# Side-chain edits to an antibody Fv against an ANTAR domain-containing protein

This site asks a binder to cover nonpolar side chains while satisfying the charges beside them. It is a mostly helical surface of an ANTAR domain-containing protein from an Actinomycetota bacterium, where methionines, an isoleucine and a leucine lie among glutamates and an arginine.

Target: MKSTHDDPTLPEDHDEIKREELEALEREVDGLKTALGTRTLIGKAIGLIIEREGVNETEAFEMLKTMSQHTNVRLRDVAARLAQEAQPAGKQEPEAPPP

Starting Fv: VH: DVQLQESGPSLVKPSQTLSLTCSVTGDSVTNLPWSWIRKFPGNRLEYMGYVTYSGDTYYNPSLKSRISITRDTSKNQYYLDLNSVTTEDTATYYCANRAGSYWGQGTLVTVSA VL: DIVLTQSPATLSVTPGNSVSLSCRASQSVGKVLHWYQQKSHESPRLLIKFASTLLSGIPSRFSGSGSGTDFTLSINSVETEDFGMYFCQQHIINSHTFGGGTKLEIK

Co-folded model of the target and the binder:
Amino acid sequence: MKSTHDDPTLPEDHDEIKREELEALEREVDGLKTALGTRTLIGKAIGLIIEREGVNETEAFEMLKTMSQHTNVRLRDVAARLAQEAQPAGKQEPEAPPP
Amino acid sequence: DVQLQESGPSLVKPSQTLSLTCSVTGDSVTNLPWSWIRKFPGNRLEYMGYVTYSGDTYYNPSLKSRISITRDTSKNQYYLDLNSVTTEDTATYYCANRAGSYWGQGTLVTVSA
Amino acid sequence: DIVLTQSPATLSVTPGNSVSLSCRASQSVGKVLHWYQQKSHESPRLLIKFASTLLSGIPSRFSGSGSGTDFTLSINSVETEDFGMYFCQQHIINSHTFGGGTKLEIK
């Protein structure tokens, strides 16, 4: 008769499962915080483009996407750059690349 | 109904400053970003720069050391100053809103000795 | 550094025929490309913004298409008031250039 001394539901295994579930939830929360930060930056960038270009929100988003594609830079990072340039202290004219 | 009108000299000598005025009617000069564009002989258009709602300015890098765009909200006007002009600055100068939906009629400026 | 190349430089057409004007960008401009008309002794007039959006008051015989690097302005059944220069323009955030233009003239 084969003996199975291993119980897959030992107390230590149960605590390991709970800890893994907590770590998964923590990763999900971190992901949601990152997504919210990205949305906030994109919203700020859209507002700056509307103010600078005199365009509507849909047009401003199209301009932001196009800049991301043109520079091969993530949308979030283009948005962050624009938001940083608009800070009152130390504001200066953006330098366009040479033609 | 927004209307734009350029005014200023039609003849400027080399090395002088070209100064133009755009008079805006039908809206406040603070309600749109406003630009200057010029058309050279031979039909080439060049975007020179613009001023935003908040009064910040952005210039074509080819002009950035010579160009200044300012505005006067009490007169509802904005201005172009282009320093150290040469005969290559001979062009028709237009004021327009940044999005390009309103344009002045244009004013020809000749740079000649 | 974005060059807009318009072709042909001159397009001769008999009124009533349809035409297409080409604008090609040296790098992608997404949909941030606009079309202007300029008739003799007039200011430029914005016809189409963001590749395909027709401005209010522009006749429906005008249409725009394209994205990225290749763009087309189409005029169905050209009318005599349509003759003049046509310019494309890109203005992505850090760049703002015009094409060299296409002259539309009577054949």

All structures and binding outcomes here are computed, not measured. Numbering is sequential along each chain. Antibody residues are labelled heavy or light, and unlabelled residues are the target's. Each variant is made from, and compared with, the working design, the best so far.

Variant 1. Light F50D replaces a CDR-L2 ring that lies against E59, E62 and M63. Predicted binding is much weaker. No reliable pose emerges, plausibly because aspartate removes nonpolar cover and brings negative charge near two glutamates.

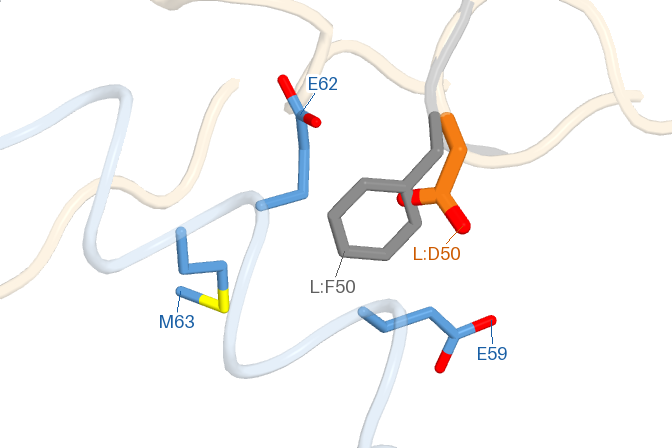
Light F50D overlaid on the earlier pose near E59, E62 and M63, with the old side chain gray, the new orange and target residues blue. Only one of the repeated predictions is pictured each time, with dashes for its possible hydrogen bonds; only those that persist from model to model count as bonds in the text.

Variant 2. Light S28Y enlarges a CDR-L1 serine that only grazes H70. The variant is a better predicted binder and becomes the working design. The pose shifts, and tyrosine rests against T66, Q69 and H70, with a hydrogen bond to Q69 and a backbone hydrogen bond to H70. Its longer reach probably lets it combine packing with polar bonding.

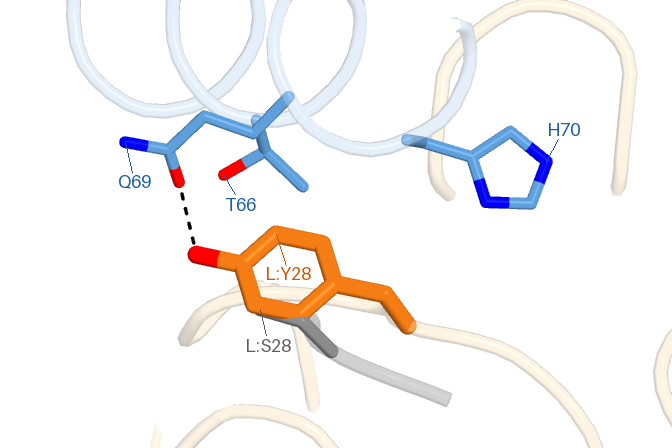
Light S28Y with T66, Q69 and H70.

Variant 3. Light G30Q adds a side chain where CDR-L1 passes close to T66. The edit is predicted to impair binding severely. The complex cannot be modelled with confidence; glutamine may lack room, or the loop may need glycine's backbone freedom.

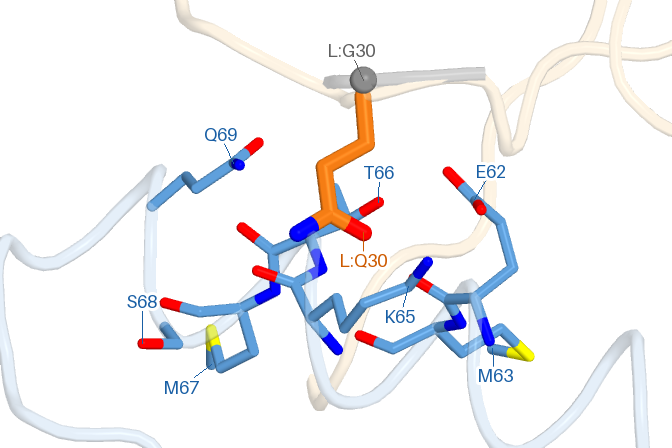
Light G30Q overlaid on the earlier pose near E62, T66 and Q69.

Variant 4. Heavy P33R + light V32I + light F50L alters three loops. The CDR-H1 proline contacts R52, E53 and G54, the CDR-L1 valine M63 and T66, and the phenylalanine V55, E59, E62 and M63. The result is a far poorer predicted binder. It has no dependable pose, and the loss cannot be assigned to one edit.

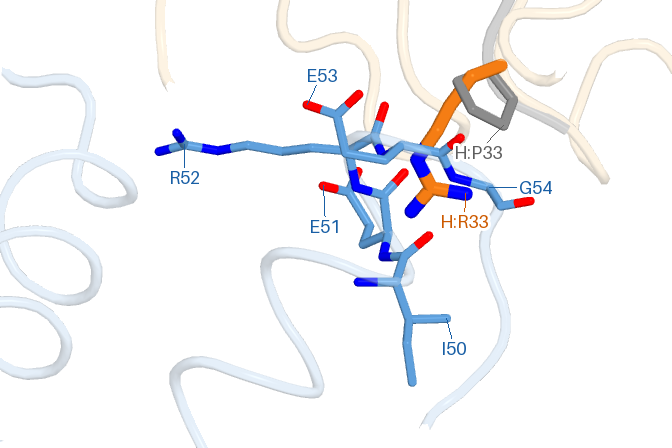
Heavy P33R overlaid on the earlier pose near R52, E53 and G54.

Variant 5. Heavy Y53M + heavy Y58D + light Y28S removes three tyrosines. The first two, in CDR-H2, contact E51 and R52 respectively, and the third covers T66, Q69 and H70. Predicted binding is about the same, and the edits are not kept. Methionine preserves the packing and backbone hydrogen bond to E51, aspartate makes no lasting contact, and serine retains only the backbone bond to H70. New hydrogen bonds from light Q27 to H70 and light H91 to E53 may offset the losses.

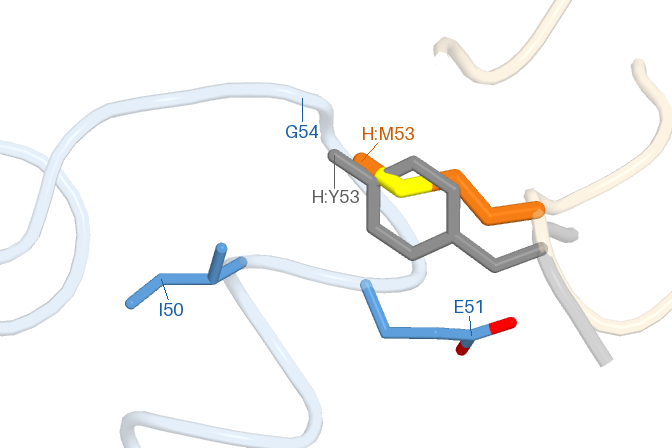
Heavy Y53M with I50, E51 and G54.

Variant 6. Heavy Y58V removes the ring that leans on and hydrogen-bonds to R52. Predicted binding hardly changes, so tyrosine stays. Valine makes no persistent target contact, suggesting that this interaction contributes little here.

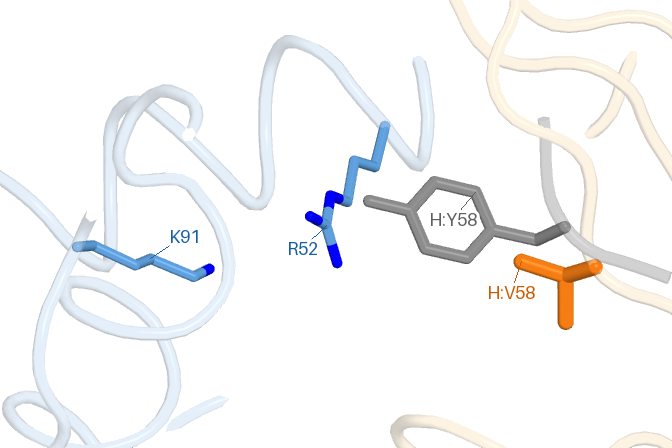
Heavy Y58V with R52 and K91.

Variant 7. Heavy Y50E replaces a CDR-H2 tyrosine in marginal contact with R52 and E53. This is predicted to destabilize the complex greatly. No convincing pose is found. Glutamate may be repelled by E53, or the ring may support the antibody's own loops.

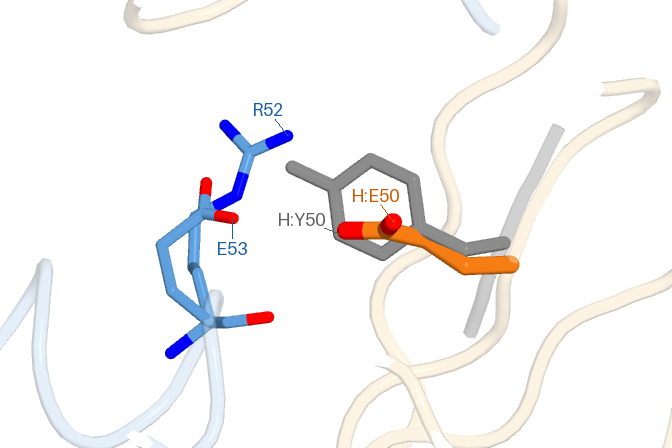
Heavy Y50E with R52 and E53.

Variant 8. Heavy Y58D + light Y28S + light N94E changes the tyrosine on R52, the tyrosine on T66, Q69 and H70, and a CDR-L3 asparagine that skims R52 and M67. Predicted binding is weaker. Both former tyrosine positions largely disengage, glutamate meets M67, and light H91 trades M63 packing for a hydrogen bond to E53. A charge beside methionine may be costly, but no edit is isolated.

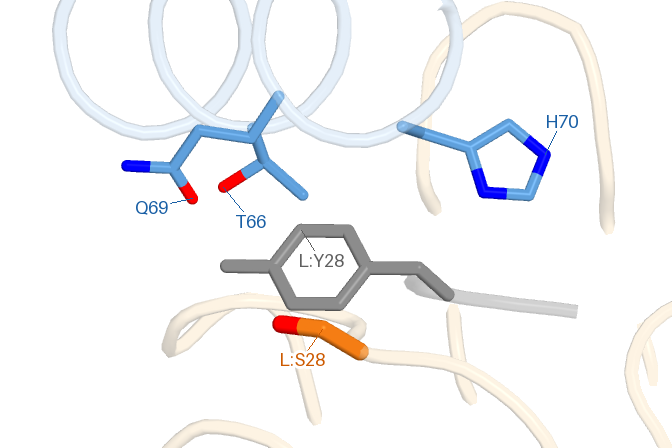
Light Y28S with T66, Q69 and H70.

Variant 9. Light F50N puts a neutral amide in place of the ring covering V55, E59, E62 and M63. The variant is a much poorer predicted binder. Like aspartate, asparagine yields no trustworthy pose, which points to lost nonpolar bulk rather than charge repulsion alone.

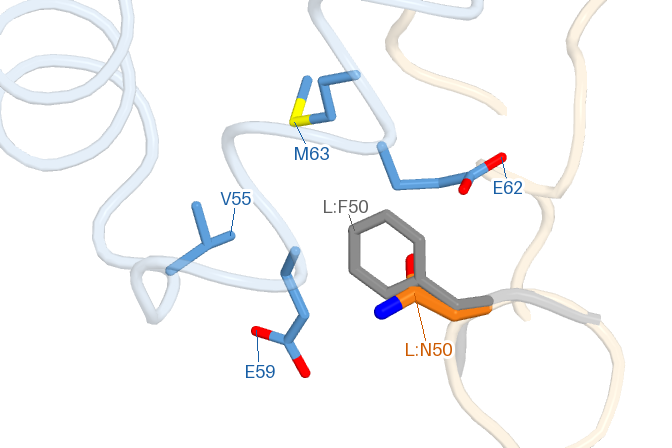
Light F50N overlaid on the earlier pose near V55, E59, E62 and M63.

Variant 10. Heavy Y53T shortens a residue that lies against E51 and makes a backbone hydrogen bond to it. The edit is predicted to improve binding and is carried forward. Threonine hydrogen-bonds to E51. A short hydroxyl side chain may suit this carboxylate better than a bulky one does.

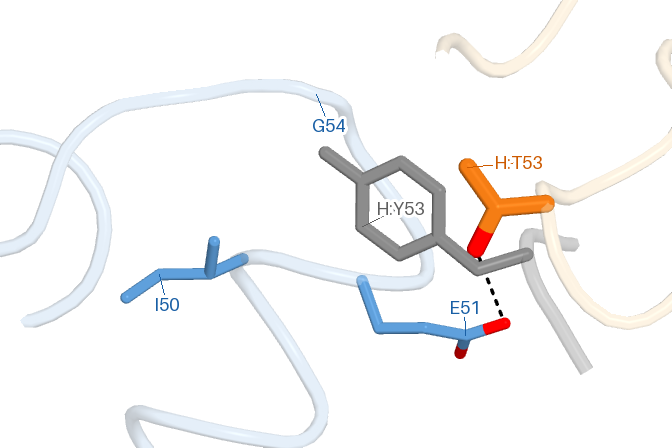
Heavy Y53T with I50, E51 and G54.

Variant 11. Light I92L moves the branch point of a CDR-L3 side chain touching H70. Predicted binding is essentially unchanged, and isoleucine stays. Leucine reaches T66 as well, and light H91 gains a hydrogen bond to E53, but light F50 loses V55 and light I93 loses M63. These changes may cancel.

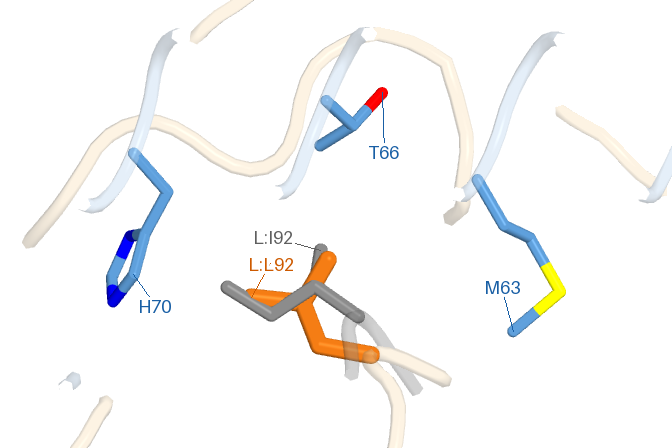
Light I92L with M63, T66 and H70.

Variant 12. Light Q27N shortens a CDR-L1 amide resting on H70. The variant is a comparable predicted binder and is not adopted. Asparagine keeps the contact, so the extra length seems unimportant.

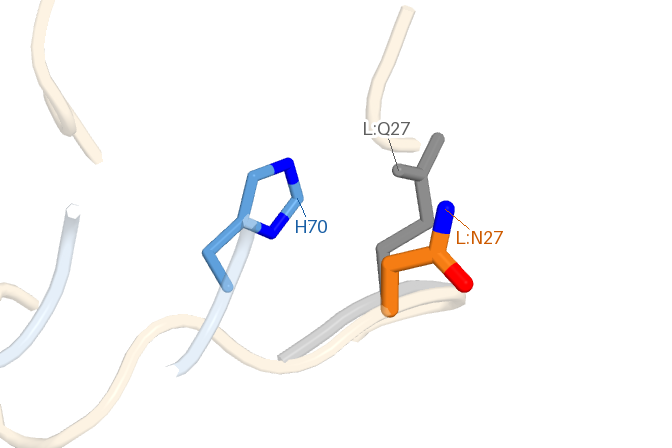
Light Q27N with H70.

Variant 13. Light L33F + light H91F + light N94G changes a CDR-L1 leucine with no regular target contact, a CDR-L3 histidine on M63, and the asparagine that now hydrogen-bonds to R52. Predicted binding is stronger, and all three edits enter the working design. Light F33 stays off the target, light F91 lies against M63, and light G94 only brushes R52, E93 and P94. Phenylalanine may suit methionine better, and glycine may relax the loop, but their contributions cannot be separated.

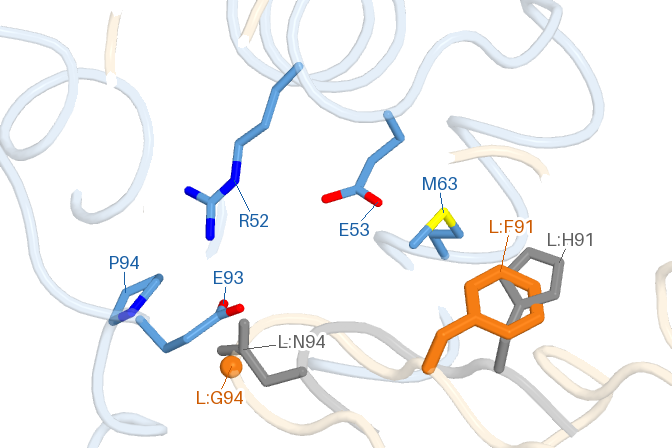
Light N94G + light H91F with R52, E53, M63, E93 and P94.

Variant 14. Heavy P33G removes the proline ring seated on R52, E53 and G54. Predicted binding is far weaker. Glycine holds no contact, the pose shifts, and heavy Y50 and heavy Y58 lose their packing against R52, the former also losing a hydrogen bond to it. Proline's rigid shape probably organizes this whole patch.

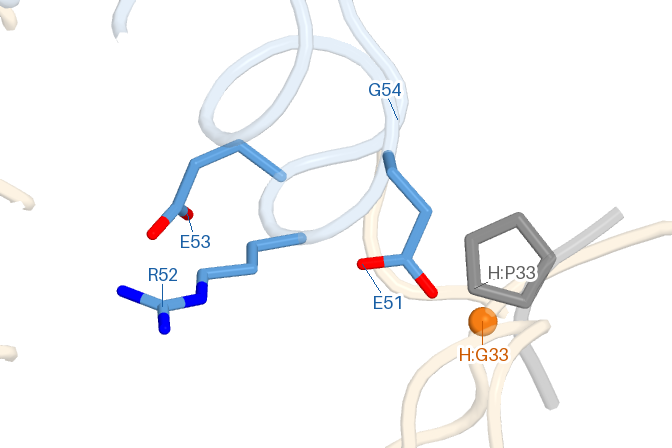
Heavy P33G with E51, R52, E53 and G54.

Variant 15. Heavy P33T + heavy T57V + light I93L changes that proline, a CDR-H2 threonine bonded backbone to backbone with K91, and a CDR-L3 isoleucine nestled among I49, M63, M67 and L82. The combination is predicted to impair binding. Heavy T33 bonds to the R52 backbone, heavy V57 scarcely reaches K91, and light L93 contacts only M67 and H70. Hydrogen bonds from heavy Y50 to R52 and heavy S54 to E51 disappear, so either chain could account for the loss.

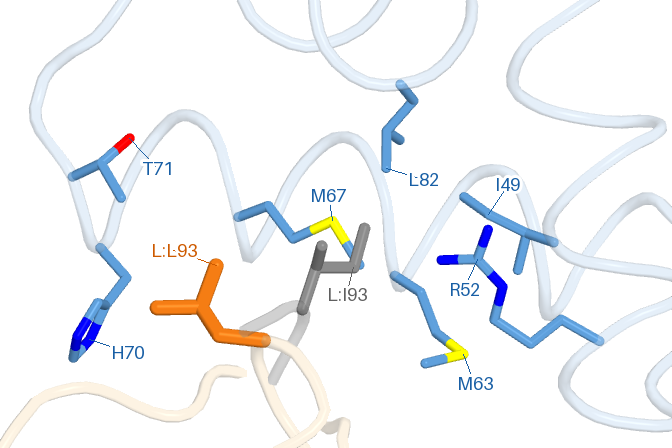
Light I93L with I49, M63, M67, H70 and L82.

Variant 16. Heavy P33T alone replaces the proline on R52, E53 and G54. It is predicted to destabilize the complex. Threonine touches R52 and hydrogen-bonds to the backbones of E51 and R52, but the pose shifts and heavy Y50 and heavy Y58 release R52. The new bonds apparently compensate only in part.

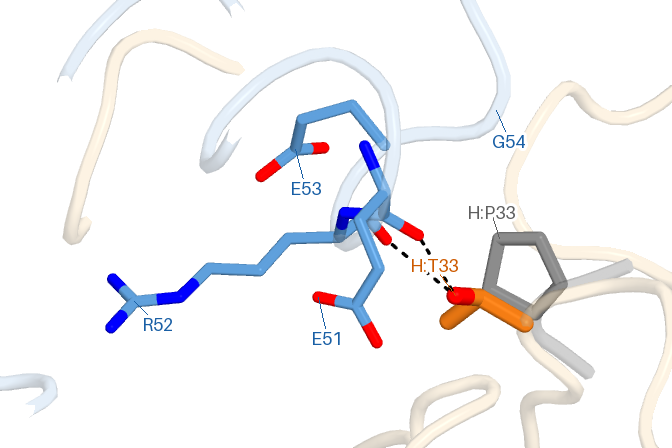
Heavy P33T with E51, R52, E53 and G54.

Variant 17. Light F50L substitutes an aliphatic side chain for the ring now on V55, E59 and M63. The variant is a poorer predicted binder. Leucine retains only E59. The loss is milder than with the polar replacements in earlier designs, suggesting that nonpolar character helps but the ring's breadth also matters.

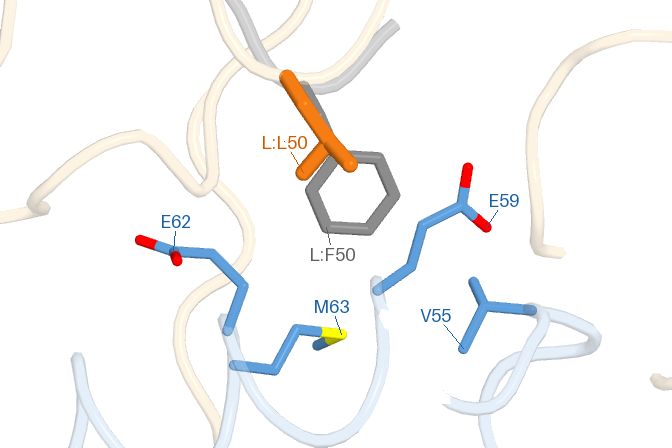
Light F50L with V55, E59, E62 and M63.

The best design overall is variant 13, which carries heavy Y53T + light S28Y + light L33F + light H91F + light N94G. It is a far better predicted binder than the starting Fv, and its interface is modelled with moderate confidence.

Final Fv: VH: DVQLQESGPSLVKPSQTLSLTCSVTGDSVTNLPWSWIRKFPGNRLEYMGYVTTSGDTYYNPSLKSRISITRDTSKNQYYLDLNSVTTEDTATYYCANRAGSYWGQGTLVTVSA VL: DIVLTQSPATLSVTPGNSVSLSCRASQYVGKVFHWYQQKSHESPRLLIKFASTLLSGIPSRFSGSGSGTDFTLSINSVETEDFGMYFCQQFIIGSHTFGGGTKLEIK

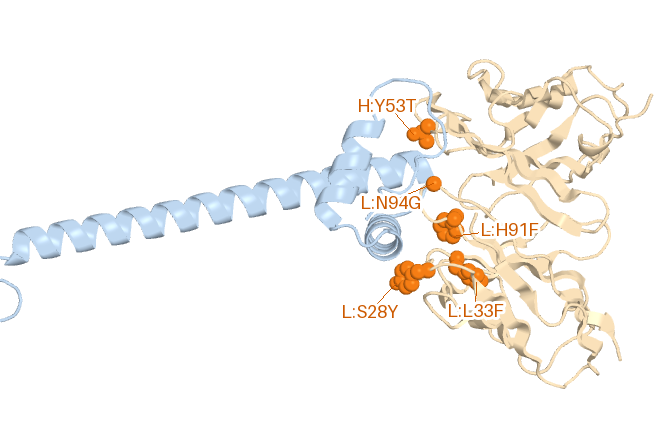
The final complex, with the target pale blue, the binder pale orange and side chains that differ from the start as orange spheres.

On the light chain, the predictions favor nonpolar cover around M63: an aromatic ring at light 50, supported by light V32, light F91 and light I93, although those three are never edited alone. They also favor tyrosine at light 28, spanning T66, Q69 and H70, though one combination loses it without cost. On the heavy chain, they favor proline at heavy 33 and tyrosine at heavy 50 around R52, and threonine at heavy 53, even though its bond to E51 does not persist in the final model. Salt bridges from heavy R98 to E53 and light K49 to E59 accompany these contacts but are untested.

Heavy 58, light 27 and light 92 tolerate the single edits tried. The predictions disfavor small polar residues or leucine at light 50, glutamine in place of light G30, glutamate at heavy 50, and replacing heavy P33, even with a residue that adds hydrogen bonds.